The target is the ribonuclease P protein component from a Hydrogenedentes bacterium: MSLLMAGQNAFPPCEHLTKRAEYLHVYEHGRKWVGRQFIFYLVRDEGVDRRFGVAVTRKVGNAVVRNRVKRYIREAYRHHRHRLDTGIVMVIVARPYAAQLTCAESHDAIGGLFESGGVLSE

The starting antibody Fv, with its heavy and light chains each numbered sequentially, is: VH: DVQLVESGGGLVQPGGSRKLSCAASGFIYDFDSMHWVRQAPEMGLEWVAYINDIADLIYYGDTVKGRFTISRDNPKNTLFLQMTSLRSEDTAMYYCARKSTPESDDPYMKDYWGQGTSVTVSS VL: NIMLTQSPSSLAVSAGERVTMSCKSTQSLFSKYVVENLLAWYQQKPGQSPKLLIYWASTRASGVPDRFTGSGSGTDFTLTINSVQPEDLAVYYCHQSYDLHTFGGGTKLEIK

Structure prediction before any mutation:
């Protein structure tokens, strides 16, 4: 993989949830699926652009652990992105048990939540 | 049957402390956002605090920020409000409220409220 | 800080009459993130806890009679009761969840 591709934002900035209001609106008004390791929040509407947010609480671990879990969640998003519907806003919240997962296990758990939410086109 | 029951109110002196509890039953408490809302005598409703299902998002109203702490004990289905540095304007009926999001077999947003517990801050 | 102003502060009507009350916000409550106006209406009968009537400006909560209708968008919202019943005696509050949470001051409805 070229350095340009590694330096490109495979999770482009226009898809990021960045503001408190964006997360709260989704938490309070979206639908949710709860897994052992993650919670998946979803809004579906043809009027929204695809957006993705990641939340990892201090209960998951210290800063090193939290950054690793965030990385795994973003990598799972990137792996599934080509199959994701448009017109969705999503948030993945890591639960404390997520700290015990490998990257592959995180990818599988998140993929399962995407399947449950019906957001994958294949 | 959804029930929310507040407790821990009573008379307290200015500057004092009080911890309110809200016992929840009849739903899966672990996965709902919870609120405290208060109502001073003969007054309107005032939102006090919010905590989401995993306690990683916590917000307070401006009038109580820094003095009140919301928390939850999910295994015991209990919501708490720790109040400190109490003032006369904190005198109110305190309600806990549950906010649930739509689900696949129930498409409506729902709120549930307890009957409240009264806190009086007076010398 | 989003403030909600309700008007009138109180009114009295006879049963069967149509009632309209207003809620105005200091800023738009429309969320592009969920494509809804994040404005709700609550009813509080004497001696009781509040009860959700309307959310997303115009969606009736489960079990709320058809006589209750919410309307408006952006900054201006209205609750209408088409044929007031004696049991509608209550204070009605609007509530925003766009940025944290705020209640309006309430409109007290009395039945003559």
């Amino acid at each position: 993989m070229s350095l340009l591709m590694a330096g490109q934002n495979a999770f482009p900035p226009c898809e990021h949830l960045t503001k408190r209001a964006e997360y709260l609106h989704v938490y309070e008004h979206g639908r949710k699926w709860v897994g052992r390791q993650f919670i998946f929040y979803l809004v579906r509407d043809e009027g929204v652009d695809r957006r993705f947010g990641v939340a990892v609480t201090r209960k998951v671990g210290n800063a090193v652990v939290r950054n690793r879990v965030k990385r795994y969640i973003r990598e799972a998003y990137r792996h599934h992105r080509h199959r994701l519907d448009t017109g969705i806003v999503m948030v993945i919240v890591a639960r404390p048990y997520a700290a015990q997962l490998t990257c592959a296990e995180s990818h599988d758990a998140i993929g399962g939540l995407f399947e449950s939410g019906g957001v994958l086109s294949e | 049957d959804v029930q929310l029951v507040e407790s821990g109110g009573g008379l307290v002196q200015p500057g004092g402390s009080r911890k309110l509890s809200c016992a929840a039953s009849g739903f899966i408490y672990d996965f709902d956002s919870m609120h405290w809302v208060r109502q001073a005598p003969e007054m309107g409703l005032e939102w006090v605090a919010y905590i989401n299902d995993i306690a990683d998002l916590i917000y307070y109203g401006d009038t109580v920020k820094g003095r009140f702490t919301i928390s939850r004990d999910n295994p015991k289905n209990t919501l708490f409000l720790q109040m400190t540095s109490l003032r006369s304007e904190d005198t109110a009926m305190y309600y806990c409220a549950r906010k649930s999001t739509p689900e696949s077999d129930d498409p409506y947003m729902k709120d549930y409220w307890g009957q409240g517990t009264s806190v009086t801050v007076s010398s | 800080n989003i403030m909600l102003t309700q008007s009138p502060s109180s009114l009295a009507v006879s049963a069967g009459e149509r009632v309209t009350m207003s809620c105005k916000s200091t800023q738009s409550l429309f969320s592009k993130y969920v494509v809804e106006n994040l404005l709700a209406w609550y009813q509080q009968k004497p001696g009781q806890s509040p009860k959700l009537l309307i959310y997303w400006a115009s969606t009736r909560a489960s079990g709320v009679p058809d006589r209750f209708t919410g309307s408006g968008s952006g900054t201006d919202f209205t609750l209408t009761i088409n044929s007031v019943q004696p049991e509608d005696l209550a204070v009605y509050y609007c509530h925003q969840s766009y940025d944290l949470h705020t209640f309006g001051g309430g409109t007290k409805l009395e039945i003559k």

Every structure and every statement about binding below comes from computational prediction, and none has been measured.

Step 1 changes heavy Asp56 to Ser in CDR-H2, and predicted affinity is about the same. The change removes a negative charge and leaves a small hydroxyl side chain. Neither version can be placed on the target with confidence, so there are no reliable contacts to compare. The starting design remains the current lead, the design on which the next change is made.

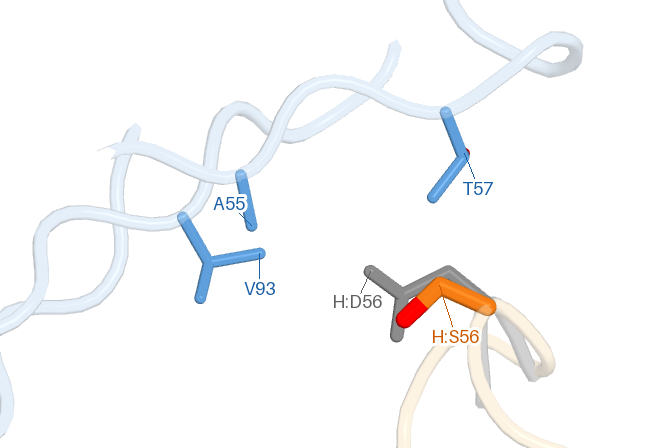
Heavy Asp56 to Ser is shown near target Ala55, Thr57 and Val93, with the old side chain in gray, the new one in orange and the target's residues in blue. Dashes in these pictures mark polar contacts in a single prediction; the text follows the consensus of the predictions, so the two can differ.

In step 2, light Tyr33 to His, in CDR-L1, gives a poorer predicted binder. Histidine keeps a flat aromatic ring at this position, though a smaller and more polar one. The binding geometry is uncertain with either ring, which leaves the decline unexplained, and the change is set aside.

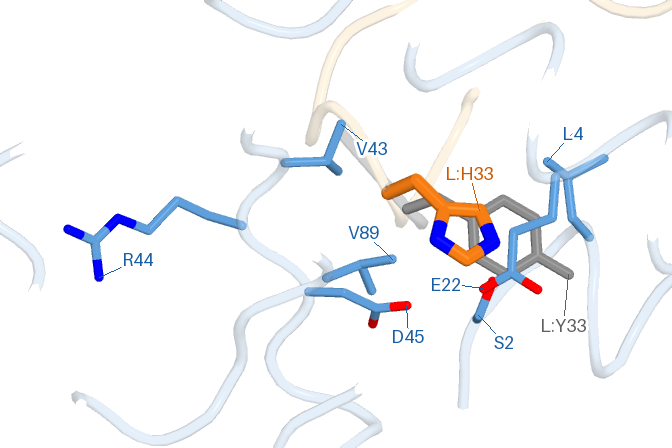
Light Tyr33 to His appears near target Glu22, Val43, Asp45 and Val89, with the old binder superimposed on the new pose.

Step 3 combines heavy Asp53 to Thr in CDR-H2 with heavy Thr101 to Asn in CDR-H3, and the pair underperforms the current lead in silico. One loop gives up a charge while the other trades a branched alcohol for an amide. Without a dependable model of the complex, or either change made alone, the cause stays open. Neither is kept.

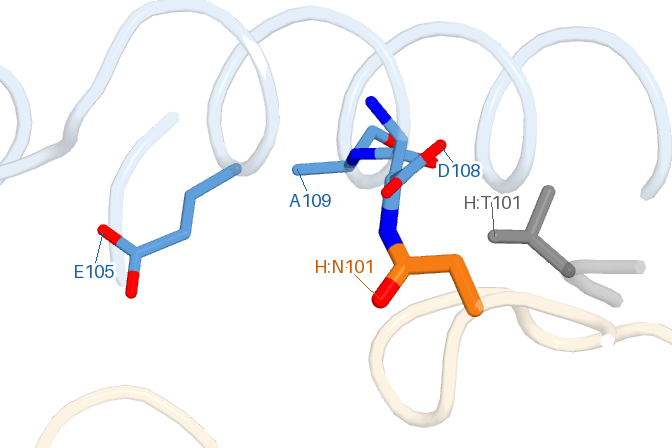
Heavy Thr101 to Asn is drawn with target Glu105, Asp108 and Ala109, the old binder being overlaid on the new pose.

With heavy Tyr50 to Phe in CDR-H2 and light Ser97 to Gly in CDR-L3, in step 4, computed binding goes down. Both changes delete a hydroxyl group, and glycine also makes the backbone more flexible. The docking is too uncertain to show whether either effect matters here. Both original residues stay.

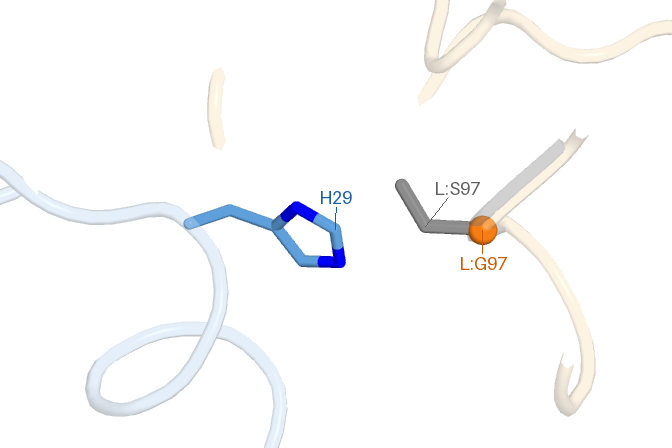
Light Ser97 to Gly is seen beside target His29, with the old binder fitted onto the new pose.

Step 5 takes light Asp99 to Leu in CDR-L3, a change expected to reduce affinity. A hydrophobic side chain replaces a charged one of broadly similar shape. No trustworthy contacts are available for either residue, and the starting design continues as the current lead.

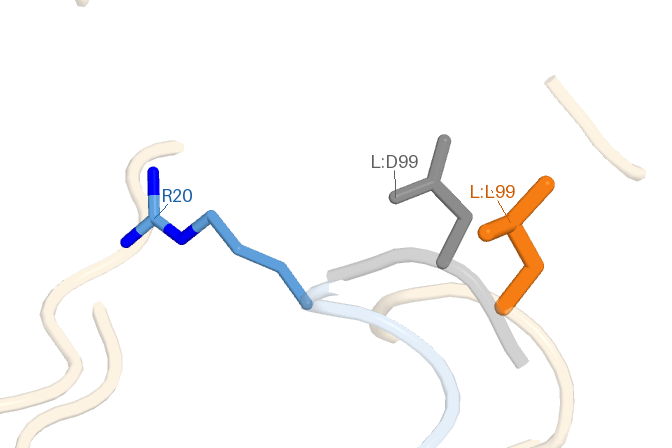
Light Asp99 to Leu is shown with target Arg20.

Step 6 pairs heavy Thr101 to Asn with light Asp99 to Ser, one in each CDR3 loop, and predicted affinity is lower. The complex is again poorly defined. Both variants lacking light Asp99 fall behind, which could mean that the acid is useful, but the heavy chain change could equally account for this result. The pair is dropped.

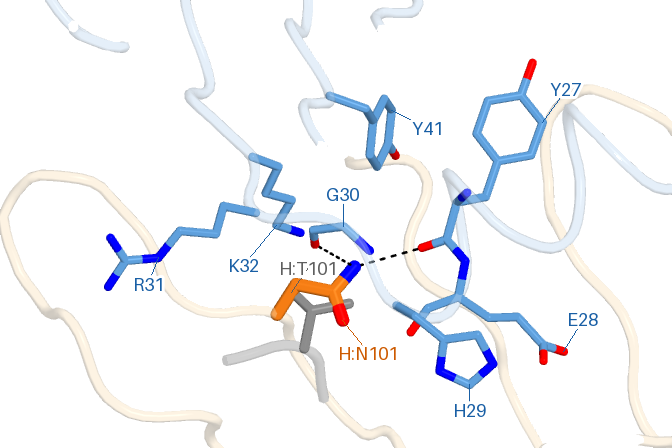
Heavy Thr101 to Asn is drawn against the target stretch from Tyr27 to Lys32, along with target Tyr41.

Step 7 changes light Tyr33 to Ile in CDR-L1, and the variant is a far better predicted binder. With tyrosine there is no reliable placement on the target. With isoleucine a defined complex emerges, in which the new side chain rests against Glu22 on a target helix.

A hydrophobic residue beside glutamate is less odd than it sounds, because the methylene groups below the carboxylate offer a nonpolar surface. Since histidine does poorly at the same position, a reasonable inference is that this spot suits a compact aliphatic group better than a polar aromatic ring. The light Ile33 variant becomes the current lead.

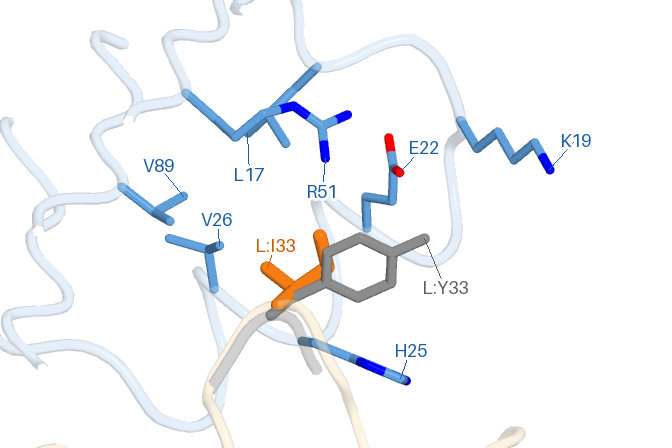
Light Tyr33 to Ile is shown among target residues including Glu22, His25, Val26 and Val89.

In step 8, light Leu38 to Tyr, also in CDR-L1, sends computed binding sharply down. The leucine lies against target His25 and His29, which are about one turn apart on the same face of the helix. With tyrosine, the antibody can no longer be positioned reliably. The larger, rigid ring may not fit the available space, although there are no dependable new contacts to confirm this. Leucine is retained.

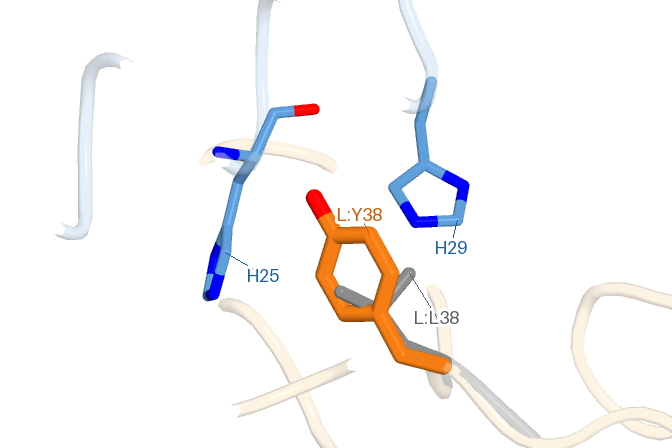
Light Leu38 to Tyr appears beside target His25 and His29, with the variant superimposed on the earlier design's pose.

Step 9 changes light Leu38 to Ser, and predicted affinity is much lower than for the current lead. Serine only grazes target His25 and no longer reaches His29, and the antibody shifts on the target. Light Ile33, Tyr98 and Leu100 pick up contacts with target Val89, Ala21 and Arg20, respectively. Meanwhile heavy Phe31 loses its backbone hydrogen bond to target Lys32, heavy Asp56 leaves target Thr57, and heavy Thr101 leaves target Glu28.

The new contacts evidently do not make up for those lost. Taken with the tyrosine result, this suggests that light position 38 needs a medium-sized hydrophobic side chain to seat the antibody against the histidines. The current lead is unchanged.

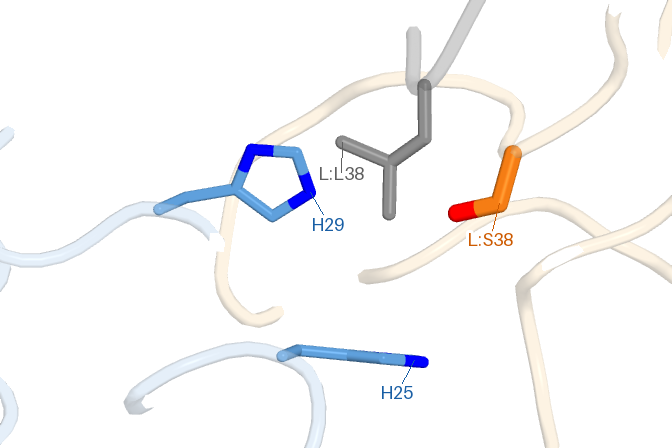
Light Leu38 to Ser is drawn with target His25 and His29.

Step 10, heavy Glu103 to Ser in CDR-H3, outperforms the current lead in silico. The glutamate hydrogen bonds to target Arg31 through its backbone, whereas the serine makes only glancing contact with target Arg31 and Lys32. Elsewhere, heavy Tyr50 comes to rest against target Glu28.

One might expect an acid to be valuable beside these basic residues, but the glutamate forms no salt bridge in the model. A short side chain may let the loop settle more easily, though the local contacts do not clearly explain the gain. Heavy Ser103 is carried forward.

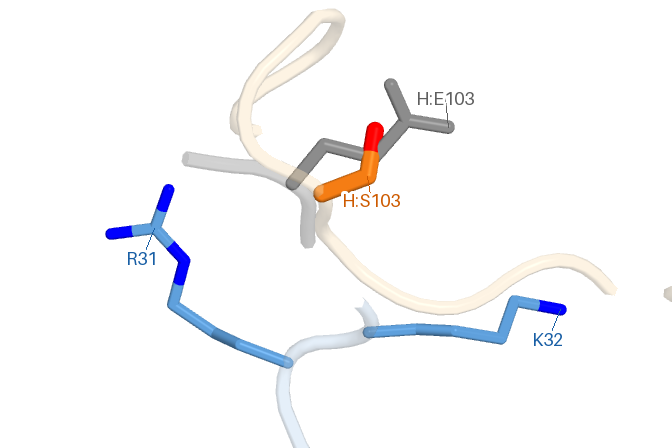
Heavy Glu103 to Ser is shown next to target Arg31 and Lys32.

Step 11 changes light Ser31 to His in CDR-L1 and yields a much poorer predicted binder. Both residues touch target His25 and hydrogen bond to it, so the visible differences lie elsewhere. Light Ile33 loses contact with target His25, light Val34 with target Val43, and heavy Met109 with target His29. In exchange, heavy Leu57 meets target Leu24 and light Ile33 meets target Val89. The bulkier ring probably keeps its own bond at the cost of displacing its neighbours, so serine stays.

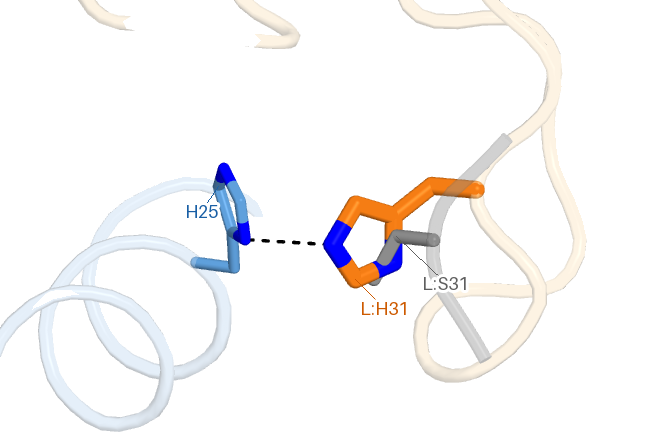
Light Ser31 to His is seen with target His25.

In step 12, heavy Asn52 to Arg, in CDR-H2, is expected to enhance affinity. Asparagine scarcely reaches target Tyr27, while arginine lies against it. Arginine's long chain and flat guanidinium group are well suited to an aromatic surface, which may explain the benefit.

The surrounding interactions also change. Heavy Tyr50 gains a hydrogen bond to target Glu28, heavy Asp53 a salt bridge to target Lys59, and heavy Thr101 a backbone hydrogen bond to target Lys32. Hydrogen bonds from heavy Phe31 to target Lys32 and from heavy Asp53 to target Tyr41 disappear, as does the contact between light Val35 and target Val48. The heavy Arg52 variant is now the current lead.

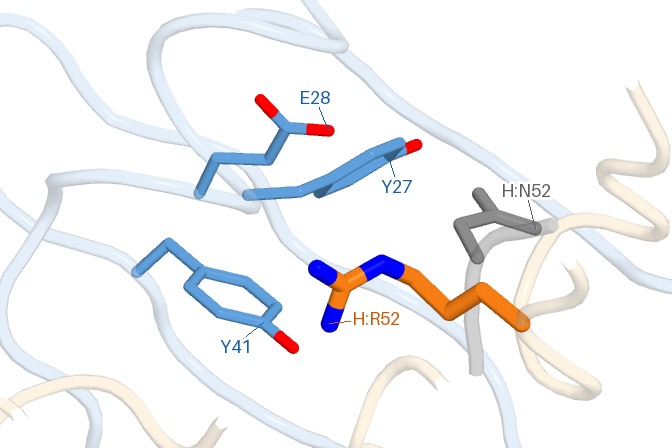
Heavy Asn52 to Arg is drawn with target Tyr27, Glu28 and Tyr41.

Step 13 lengthens the adjacent residue, heavy Asp53 to Glu, and computed binding is essentially unchanged. Either acid forms a salt bridge with target Lys59. Glutamate adds some packing against that lysine, but heavy Ile54 loses touch with target Val93, and the effects may roughly cancel. The current lead keeps its aspartate.

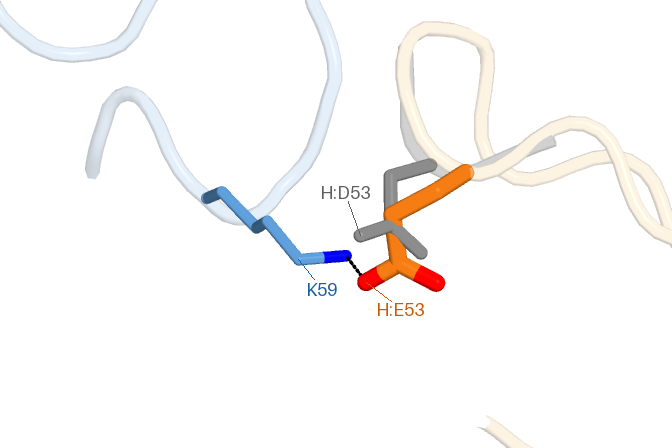
Heavy Asp53 to Glu is shown beside target Lys59.

Step 14 joins heavy Asp30 to Gln in CDR-H1 with heavy Met109 to Lys in CDR-H3, and predicted affinity is lower. The aspartate's salt bridge with target Arg95 gives way to a faint contact from the neutral glutamine. The methionine rests on target His29, whereas the lysine hydrogen bonds to the backbone of target Glu28.

Other contacts appear, including a salt bridge from heavy Asp56 to target Arg58, but heavy Thr101 loses its packing against target Glu28 and a hydrogen bond to target Lys32. Removing a charge pair and putting a charge into a packed site are both plausible costs, and this step cannot separate them. Neither change is adopted.

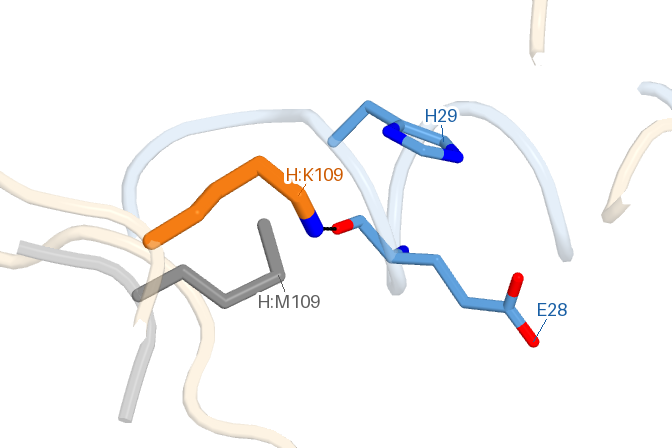
Heavy Met109 to Lys appears with target Glu28 and His29.

Step 15 makes heavy Thr101 to Asn together with light Leu38 to Ala, and the result underperforms in silico. In CDR-H3, threonine sits against target Glu28 and hydrogen bonds to target Lys32 and the Gly30 backbone. Asparagine keeps the Gly30 bond and adds one to the target Tyr27 backbone, but gives up the rest. In CDR-L1, alanine only brushes target His29, where leucine covers both His25 and His29.

Heavy Arg52 gains a salt bridge to target Glu28, while light Ser97 and His101 lose their hydrogen bonds to target His29 and Glu28, respectively. The decline fits the earlier results at light position 38, but either change could contribute, and both are left behind.

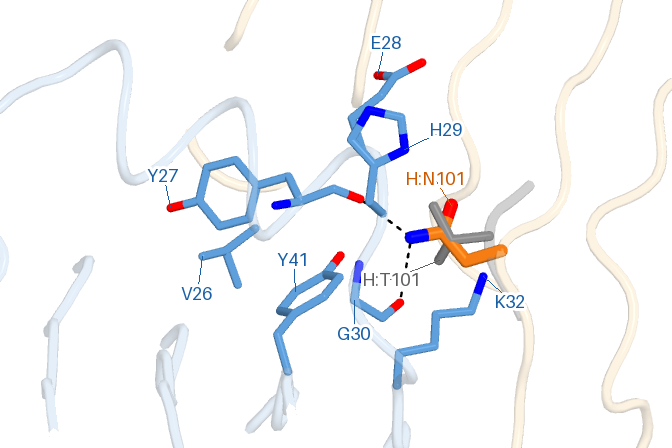
Heavy Thr101 to Asn is shown among target residues including Tyr27, Glu28, Gly30 and Lys32.

In step 16, with heavy Ala55 to Leu in CDR-H2 and light Val35 to Asn in CDR-L1, computed binding goes up. Alanine touches only target Tyr27, while leucine spans Tyr27 and Val93, taking over a contact that heavy Ile54 loses. Valine simply lies against target Asp45, whereas asparagine hydrogen bonds to it and also touches target Gly47.

Further off, heavy Asp56 forms a salt bridge with target Lys59 and heavy Ser100 hydrogen bonds to target Lys32. There are apparent costs too: light Glu36 comes close to the like charge of target Asp45, and light His101 loses its hydrogen bond to target Glu28. Each new side chain seems to match its surroundings, one hydrophobic and one polar, but the credit belongs to the pair. Both enter the current lead.

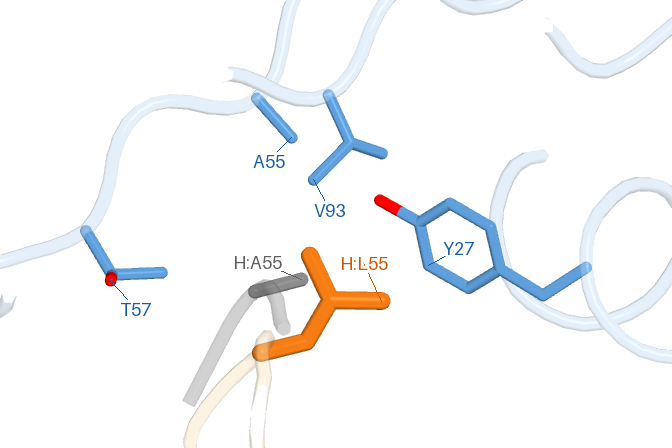
Heavy Ala55 to Leu is drawn with target Tyr27, Ala55, Thr57 and Val93.

Step 17 changes heavy Asp56 to His in CDR-H2, and predicted affinity holds about level. The salt bridge to target Lys59 is replaced by packing against target Thr57 and Lys59, and the backbone of heavy Asp53 gains a hydrogen bond to that lysine. Serine is similarly neutral in step 1, albeit in an uncertain complex, so the position appears tolerant. Aspartate is kept.

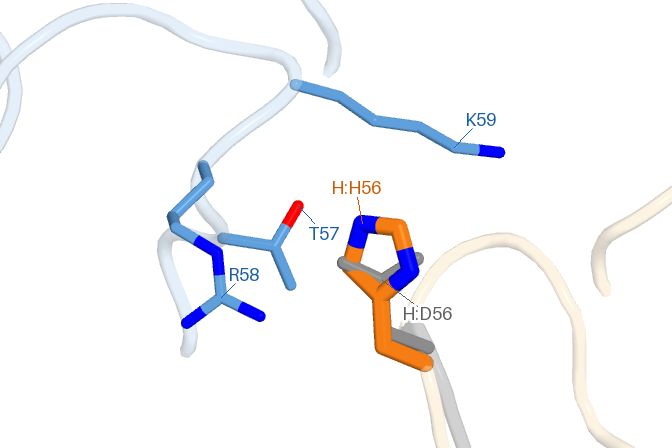
Heavy Asp56 to His is shown near target Thr57, Arg58 and Lys59.

The best design overall is the one from step 16, a far better predicted binder than the start, with a confidently modelled interface. It carries heavy Asn52 to Arg, Ala55 to Leu and Glu103 to Ser, together with light Tyr33 to Ile and Val35 to Asn.

Its sequence is: VH: DVQLVESGGGLVQPGGSRKLSCAASGFIYDFDSMHWVRQAPEMGLEWVAYIRDILDLIYYGDTVKGRFTISRDNPKNTLFLQMTSLRSEDTAMYYCARKSTPSSDDPYMKDYWGQGTSVTVSS VL: NIMLTQSPSSLAVSAGERVTMSCKSTQSLFSKIVNENLLAWYQQKPGQSPKLLIYWASTRASGVPDRFTGSGSGTDFTLTINSVQPEDLAVYYCHQSYDLHTFGGGTKLEIK

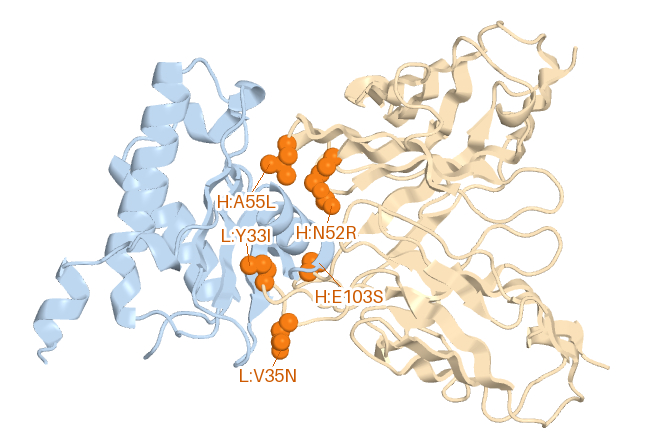
The whole final complex is shown with the target in pale blue, the binder in pale orange and the side chains that differ from the start as orange spheres.

Against this target, the predictions favor a light chain that fits closely along the helix face bearing Glu22, His25 and His29. The largest effects lie in CDR-L1, where the preferred residues are an aliphatic Ile33 against target Glu22, a small Ser31 hydrogen bonding to target His25, and a medium-sized hydrophobic Leu38 across both histidines. Light Val34, Trp56, Ser97 and Tyr98 complete the surface around those histidines, and light Asn35 offers a polar partner to target Asp45.

On the heavy chain, the models favor side chains long enough to cover target Tyr27, as Arg52, Leu55 and Leu57 do, although Leu55 is assessed only together with light Asn35. Compact residues from heavy Ser100 to Ser103, including Thr101, hydrogen bond along the target strand at Arg31 and Lys32, while heavy Phe31 covers target Lys32, Val34 and Ile39. Heavy Asp30 supplies an acid for target Arg95, and heavy Tyr50 and Tyr59 hydrogen bond to target Glu28 and Arg20. There is more freedom near target Lys59, where heavy position 53 accepts either acid and position 56 does not seem to need a charge.

The predictions argue most strongly against a ring at light position 31 or 33 and against a much larger or smaller residue at light position 38. Replacing heavy Asp30, Thr101 or Met109 also looks unfavorable, with less certainty because those changes occur only in pairs. Overall, they favor extending the packing around target Tyr27 while preserving the close fit at target His25 and His29.